Design review of an antibody Fv against a Chitinophagaceae response regulator

A helical glutamate stands out in this site on a response regulator transcription factor from Chitinophagaceae. The starting antibody Fv surrounds it with lysine and glutamine side chains. All structures and binding effects described here come from computation rather than measurement.

Target: MKKVMIIEDDEAILDALSIIFTRAGYETSGFINGNFLLEGEFDIPDLFVIDKLLLGVDGLDICKYLKGLPATQHLPIIILSATPYLQEQVKRAGADGYLEKPFSNNNLLQLAEDLLNGTNRPLH

Starting design: VH: EVKLEESGGGLVQPGRSMKLSCVASGFLFEFHKMNWVRQSPEKGLEWIAQIKSKYQNLETYYSDSVKGRFTISRDDSKSSVYLQMKNLRSEDMGIYYCTWKVGNYGNWGQGTSVTVSS VL: DVVMTQTPLSLPVSLGDQASISCRSSQSLLKSNGRNSLHWYLQKPGQSPKLLIHRASERASGVPDRFSGSGSGTDFTLKISRVEAEDLGVYFCSQTLNNPQTFGGGTKLELK

The two are predicted to dock like this:
């Protein structure tokens, strides 16, 4: 069973994302911010799904951090954003996937599956 | 490979000042809190100071034994952490290490020796 | 301050022996998330300490599986299943739950 860590400060959106991935057969863990990651004390998932706009440490900075950490640098990271036209910034942060809100559940799950199976797709 | 290289130690008279430096490499320094720890025969290993990352507002913490006399600082552009030590006492004598730990990764430098003697 | 008490202070062994080192804290190190903020280090002669065990039981990167950590709350143990020459040195436990961070006094693992 693949593990997904979801970081989203809106609790309703976090719950919805958790349900989406749980119904798709993932073991999920959800957090309202990423500050704990900077302490280095967390269970390593197979995939990160991170909202760009977060209280505390920003989602793109979390991405840079995880890509610079030996334990997580090879793991796929999807950035979610309500702000359009961030694809260049997201790519520079090292993210493997990017979805603008709103997105369909199927698009999110397909991107996650593609990244976990090693299929590279261009960022949109 | 993570490396931490301390410098600036040496012989100093009581009441004088000294500044230690530590240059880090092999990790994204700006994201990580850094510590100073000293080792002496009398007290063993003793945590001295911590500075948090800029994402944690560069907050600083000190042991009671050095509070008010020592100042920890960092320069992320140089991947460096510093310890300014003022009004040194004989009990400050020891080997000073800069340290980094995240999850099950952790490194100490080789240390820099501080001798306080008249 | 949280006091960390290690026993024994000296542990003479023969190569191939099983070794066990105890660390006791004056306060519980168990966090609300079920993790213990207790770490183990080895300082070999002439070297700085190196991380062996993270959060009571998780081996640091590159640490062989003959090292294991156990315990929770206030009582913790480091075990070495078959001591090798490279394992000789001083072992320290450390807590990071409460400020200030504190260390045990050390346990010297040495040849008989």
């Amino acid at each position: 069973m693949k593990k997904v860590m979801i970081i989203e400060d809106d609790e309703a959106i976090l719950d919805a994302l958790s349900i989406i991935f749980t119904r798709a057969g993932y073991e999920t863990s959800g957090f309202i911010n990423g500050n704990f990651l900077l302490e280095g004390e967390f269970d390593i998932p197979d995939l990160f799904v991170i909202d760009k706009l977060l209280l505390g440490v920003d989602g793109l900075d979390i991405c840079k951090y995880l890509k610079g950490l030996p334990a997580t640098q090879h793991l796929p990271i999807i950035i979610l954003s309500a702000t359009p036209y961030l694809q260049e910034q997201v790519k520079r942060a090292g993210a493997d996937g990017y979805l603008e809100k709103p997105f369909s559940n199927n698009n999110l799950l397909q991107l996650a599956e593609d990244l976990l199976n090693g299929t590279n797709r261009p960022l949109h | 490979e993570v490396k931490l290289e301390e410098s600036g130690g040496g012989l100093v008279q009581p009441g004088r000042s000294m500044k230690l430096s530590c240059v880090a490499s092999g990790f994204l320094f700006e994201f990580h809190k850094m510590n100073w720890v000293r080792q002496s025969p009398e007290k063993g290993l003793e945590w001295i100071a911590q500075i948090k990352s800029k994402y944690q507002n560069l907050e600083t913490y000190y042991s009671d034994s050095v509070k008010g006399r020592f100042t920890i600082s960092r320069d992320d552009s140089k991947s460096s952490v510093y310890l300014q030590m003022k009004n040194l006492r004989s009990e400050d004598m020891g080997i000073y290490y800069c340290t980094w730990k995240v999850g099950n990764y952790g490194n100490w430098g080789q240390g820099t020796s501080v001798t306080v003697s008249s | 301050d949280v006091v960390m008490t290690q026993t024994p202070l000296s542990l003479p062994v023969s190569l191939g022996d099983q070794a066990s080192i105890s660390c006791r804290s004056s306060q519980s190190l168990l966090k609300s998330n079920g993790r213990n903020s207790l770490h183990w280090y080895l300082q070999k002669p002439g070297q700085s300490p190196k991380l062996l065990i993270h959060r009571a039981s998780e081996r640091a990167s590159g640490v062989p599986d003959r090292f294991s950590g156990s315990g929770s709350g206030t009582d913790f143990t480091l075990k070495i299943s078959r001591v090798e020459a490279e394992d000789l040195g001083v072992y320290f436990c450390s807590q990071t739950l409460n400020n200030p961070q504190t260390f045990g006094g050390g346990t010297k693992l040495e040849l008989k």

Numbering is sequential along each chain and follows no antibody scheme. The glutamate, target Glu39, forms salt bridges with heavy-chain Lys33 and Lys52 and a hydrogen bond with heavy-chain Gln56. An acidic target loop follows it, and a helical face bearing Asp61, Lys64 and Tyr65 lies nearby.

The first variant changes heavy-chain Phe31 to Leu and His32 to Phe in CDR-H1. Phe31 rests against target Asp61, Lys64 and Tyr65, and His32 also touches Tyr65. The pair is worth a look, because it is predicted to impair binding severely. No reliable bound arrangement emerges, and neither replacement can be singled out from this variant.

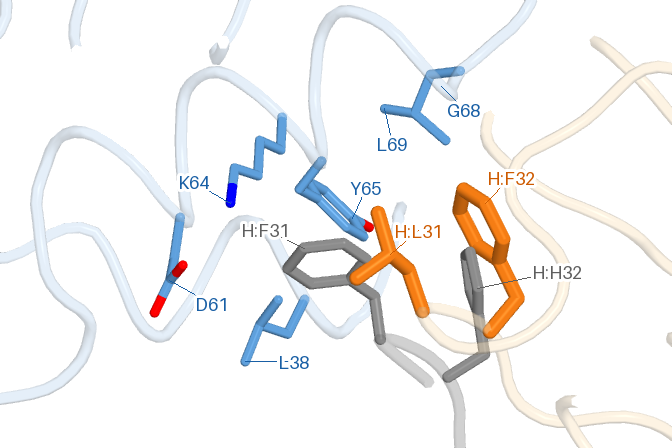
Heavy-chain Phe31 to Leu and His32 to Phe near target Asp61, Lys64 and Tyr65, with old side chains gray, new ones orange and target residues blue. These views use one predicted model apiece and draw its polar contacts as dashes; the text goes by what most predictions agree on, which may be fewer bonds.

The next variant combines heavy-chain Lys33 to Tyr with light-chain Arg55 to Glu. Lys33 pairs with target Glu39, while Arg55, in CDR-L2, grazes target Glu41, Phe42 and Asp43. With these in place, predicted binding falls sharply. The complex is too uncertain to interpret, but removing positive charges and adding a negative one probably suits this acidic surface poorly.

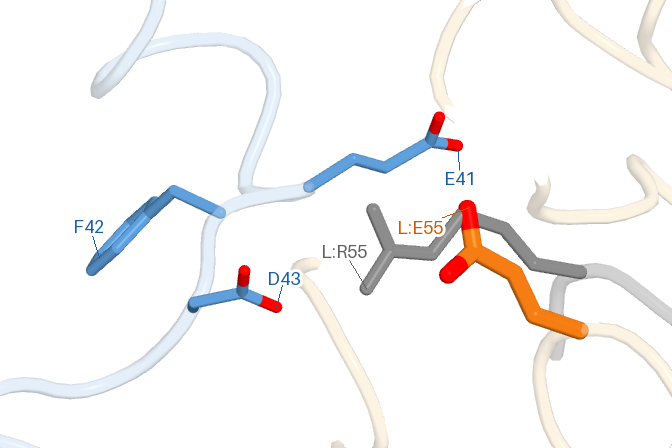
Light-chain Arg55 to Glu beside target Glu41, Phe42 and Asp43.

Another variant changes heavy-chain Leu28 to His, Phe31 to Ala and Tyr105 to Phe. Leu28 touches target Gly68, Phe31 covers the helical face, and Tyr105, in CDR-H3, lies against target Pro70 and Ala71. As a result of these replacements, computed affinity decreases greatly. The antibody cannot be placed with confidence. Losing the Phe31 ring is a plausible cause, though it is not isolated here.

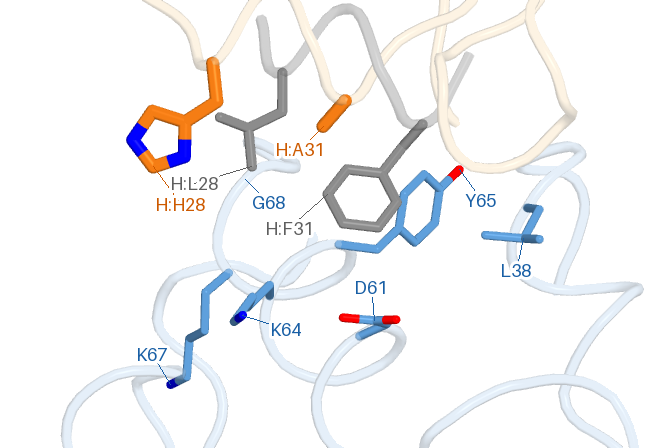
Heavy-chain Phe31 to Ala and Leu28 to His near target Asp61, Lys64, Tyr65 and Gly68.

Heavy-chain Tyr105 to Arg comes next, with light-chain Arg35 to Leu in CDR-L1. The tyrosine contacts target Pro70 and Ala71, and Arg35 forms a salt bridge with target Asp43. The predicted binding outlook is strongly negative. There are no trustworthy new contacts to inspect, and either the lost ring or the relocated charge could contribute.

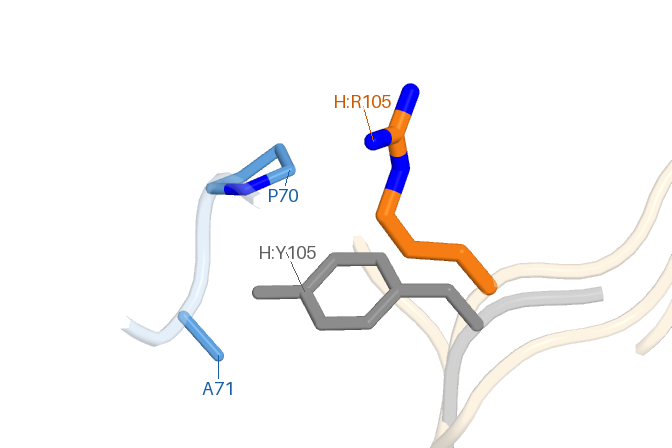
Heavy-chain Tyr105 to Arg beside target Pro70 and Ala71.

A related variant changes heavy-chain Phe31 to His, heavy-chain Tyr105 to Lys and light-chain Arg35 to Met. On the target, the old residues meet the helical face, the Pro70 loop and Asp43, respectively. This combination merits attention because it greatly weakens modelled binding. Its docking is unresolved, though making both aromatic positions more polar may cost hydrophobic contact. The starting design remains the best design so far.

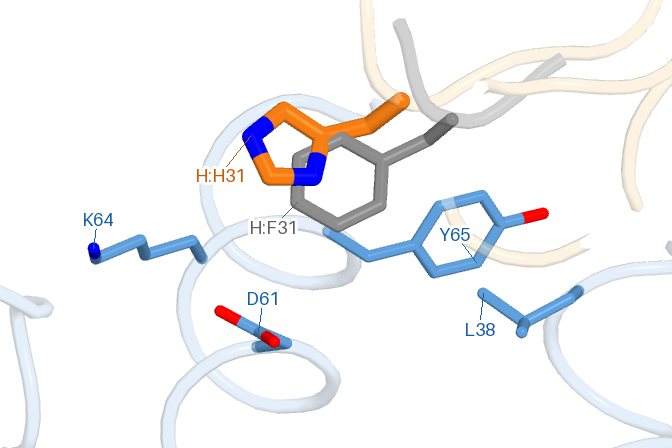
Heavy-chain Phe31 to His among target Leu38, Asp61, Lys64 and Tyr65.

The following variant pairs heavy-chain Lys101 to Arg in CDR-H3 with light-chain Asn98 to Thr in CDR-L3. Neither old residue touches the target consistently. With both in place, predicted binding rises, and they are carried forward. The new residues make no lasting contact either, and a backbone hydrogen bond between heavy-chain Gly103 and target Gly40 disappears. The contacts do not explain the gain.

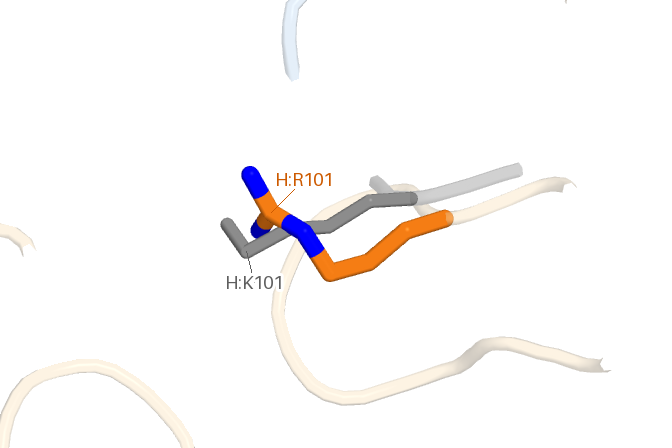
Heavy-chain Lys101 to Arg, with no target residue close enough to draw.

On that background, heavy-chain Tyr55 to Lys alters a CDR-H2 residue that sits against target Leu38, Val57 and Asp61. As a result, expected affinity decreases steeply relative to the best design so far. No dependable complex emerges. Although lysine could in principle pair with Asp61, the leucine and valine probably favor a broad, uncharged partner.

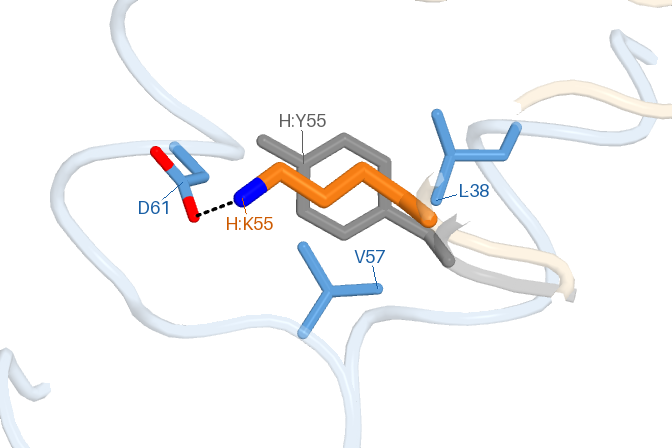
Heavy-chain Tyr55 to Lys beside target Leu38, Val57 and Asp61.

Next come heavy-chain Lys33 to Asn, Tyr55 to Leu and Tyr105 to Ile. Lys33 pairs with target Glu39, Tyr55 covers the patch around target Val57, and Tyr105 now rests on target Pro70 alone. The binding outlook is likely negative in the model, and the set is dropped. Asn33 hydrogen-bonds to Glu39, Leu55 keeps target Leu38 and Asp61 but misses Val57, and Ile105 retains Pro70. The heavy-chain Gly103 backbone bond returns, while light-chain Lys31 loses a salt bridge to target Glu41. Weaker charge pairing and reduced coverage may share responsibility.

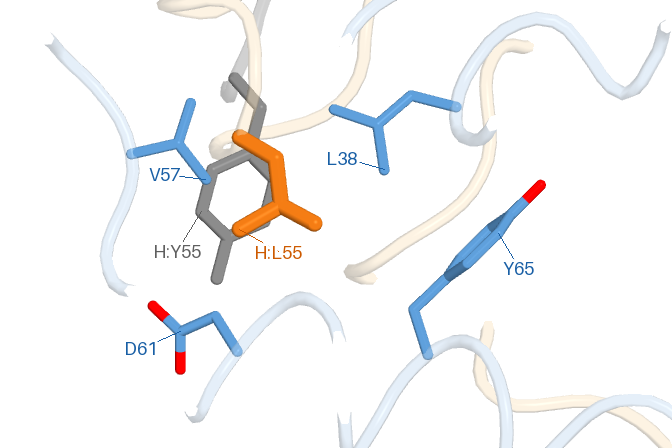
Heavy-chain Tyr55 to Leu near target Leu38, Val57, Asp61 and Tyr65.

Heavy-chain Phe31 to Leu is then made alone, replacing the ring that lies across target Asp61, Lys64 and Tyr65. It is worth examining, because by itself it severely impairs predicted binding. The bound position becomes uncertain. Hydrophobicity alone seems insufficient here, perhaps because a branched side chain cannot reproduce a flat aromatic face.

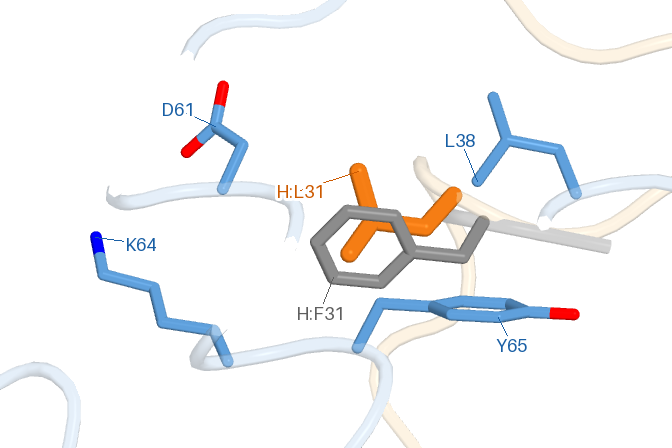
Heavy-chain Phe31 to Leu among target Leu38, Asp61, Lys64 and Tyr65.

Another variant joins heavy-chain Gly106 to Ser with light-chain Arg35 to Lys and Pro100 to Lys. Arg35 by now only brushes target Asp43, and the others, in CDR-H3 and CDR-L3, have no persistent target contact. With all three in place, computed binding rises, making this the best design so far. None of the new residues engages the target steadily, so direct contacts offer no explanation. Extra positive charge near an acidic site, or altered loop shape, might help.

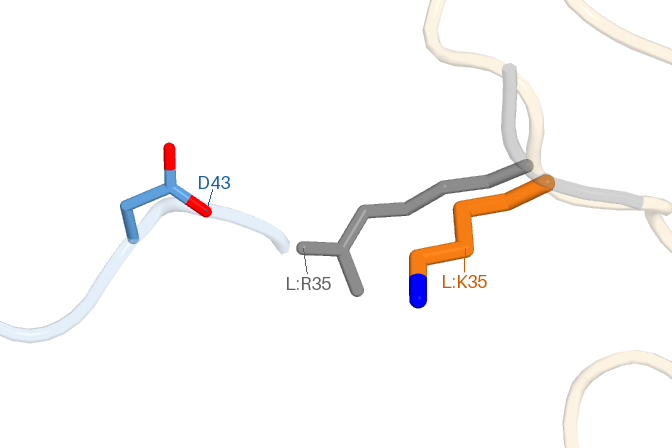
Light-chain Arg35 to Lys near target Asp43.

From this design, heavy-chain Phe31 to Tyr adds a hydroxyl to the ring facing target Asp61, Lys64 and Tyr65. As a result, modelled affinity decreases markedly. No credible binding geometry is found. The hydroxyl may lack room or be costly to bury, which, together with the leucine result, suggests a close fit for phenylalanine.

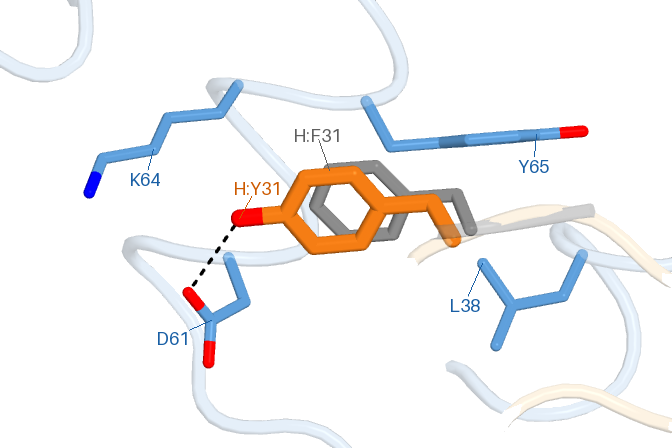
Heavy-chain Phe31 to Tyr among target Leu38, Asp61, Lys64 and Tyr65.

Heavy-chain Tyr105 to Ala shortens the side chain that leans on target Pro70. The computed outlook for binding is negative, so tyrosine stays. Alanine makes no sustained target contact. Aromatic rings often stack well against proline, and a methyl group is probably too short to substitute.

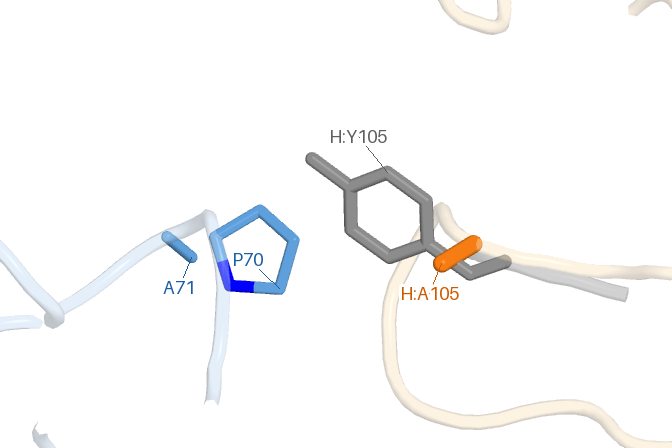
Heavy-chain Tyr105 to Ala beside target Pro70 and Ala71.

A further variant changes heavy-chain Leu28 to Val, heavy-chain Val102 to Tyr and light-chain Lys31 to His. Leu28 meets target Gly68, Val102 meets target Leu69, and Lys31 just reaches target Glu41. With these in place, expected binding falls far below the best design so far. The interface cannot be modelled reliably. Tyrosine may crowd the space that valine fills, but the other replacements could matter as much.

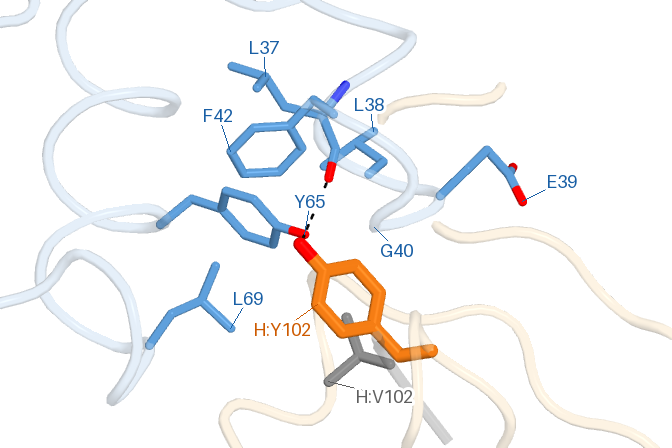
Heavy-chain Val102 to Tyr near target Gly40, Phe42, Tyr65 and Leu69.

Heavy-chain Gly103 to Leu adds a side chain where CDR-H3 only skims target Glu39, Gly40 and Glu41. As a result, predicted affinity increases greatly, and the replacement is kept. Leu103 settles against target Phe42 and makes a backbone hydrogen bond with the backbone of Gly40. Elsewhere in the heavy chain, Lys33 gains a hydrogen bond to the target Glu39 backbone, Gln56 reaches target Leu38 and Val102 contacts target Gly40, while Tyr55 loses a hydrogen bond to target Asp61. Covering Phe42 probably adds hydrophobic contact and helps seat the neighboring residues.

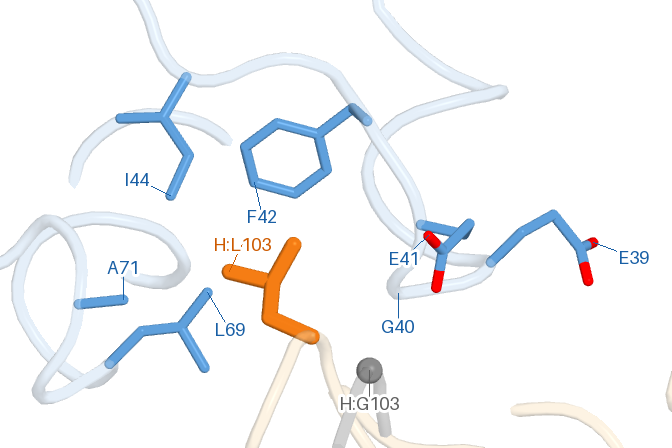
Heavy-chain Gly103 to Leu near target Glu39, Gly40, Glu41 and Phe42.

This variant is the best overall, with predicted binding far better than at the start. It carries heavy-chain Lys101 to Arg, Gly103 to Leu and Gly106 to Ser, plus light-chain Arg35 to Lys, Asn98 to Thr and Pro100 to Lys. Its interface is modelled confidently and includes salt bridges from heavy-chain Arg101 to target Glu41 and from light-chain Arg55 to target Glu41 and Asp43.

Final design: VH: EVKLEESGGGLVQPGRSMKLSCVASGFLFEFHKMNWVRQSPEKGLEWIAQIKSKYQNLETYYSDSVKGRFTISRDDSKSSVYLQMKNLRSEDMGIYYCTWRVLNYSNWGQGTSVTVSS VL: DVVMTQTPLSLPVSLGDQASISCRSSQSLLKSNGKNSLHWYLQKPGQSPKLLIHRASERASGVPDRFSGSGSGTDFTLKISRVEAEDLGVYFCSQTLTNKQTFGGGTKLELK

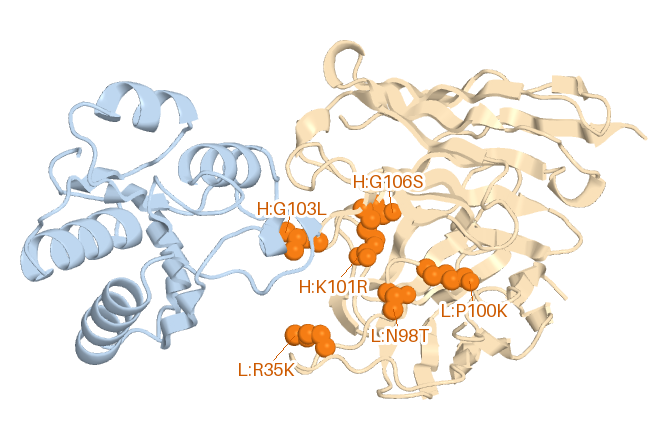
The whole final complex, with the target pale blue, the binder pale orange and side chains that differ from the start as orange spheres.

The predictions favor a binder that combines fitted hydrophobic contacts with positive charge. The clearest evidence comes from single heavy-chain replacements, which support phenylalanine at 31 against the target's Tyr65 helix, tyrosine at 55 over target Leu38 and Val57, leucine at 103 against target Phe42, and a side chain at 105 large enough to reach target Pro70. The favored design also meets target Glu39 with heavy-chain Lys33, Lys52 and Gln56, and the acidic loop with heavy-chain Arg101 and light-chain Arg55, although none of these is tested alone.

In the heavy chain, the predictions argue against even conservative changes to Phe31, against lysine at 55 and against alanine at 105. More tentatively, since the evidence comes from combined replacements, they discourage a bulky ring at heavy-chain 102 and the loss or reversal of positive charges facing the target's acidic residues.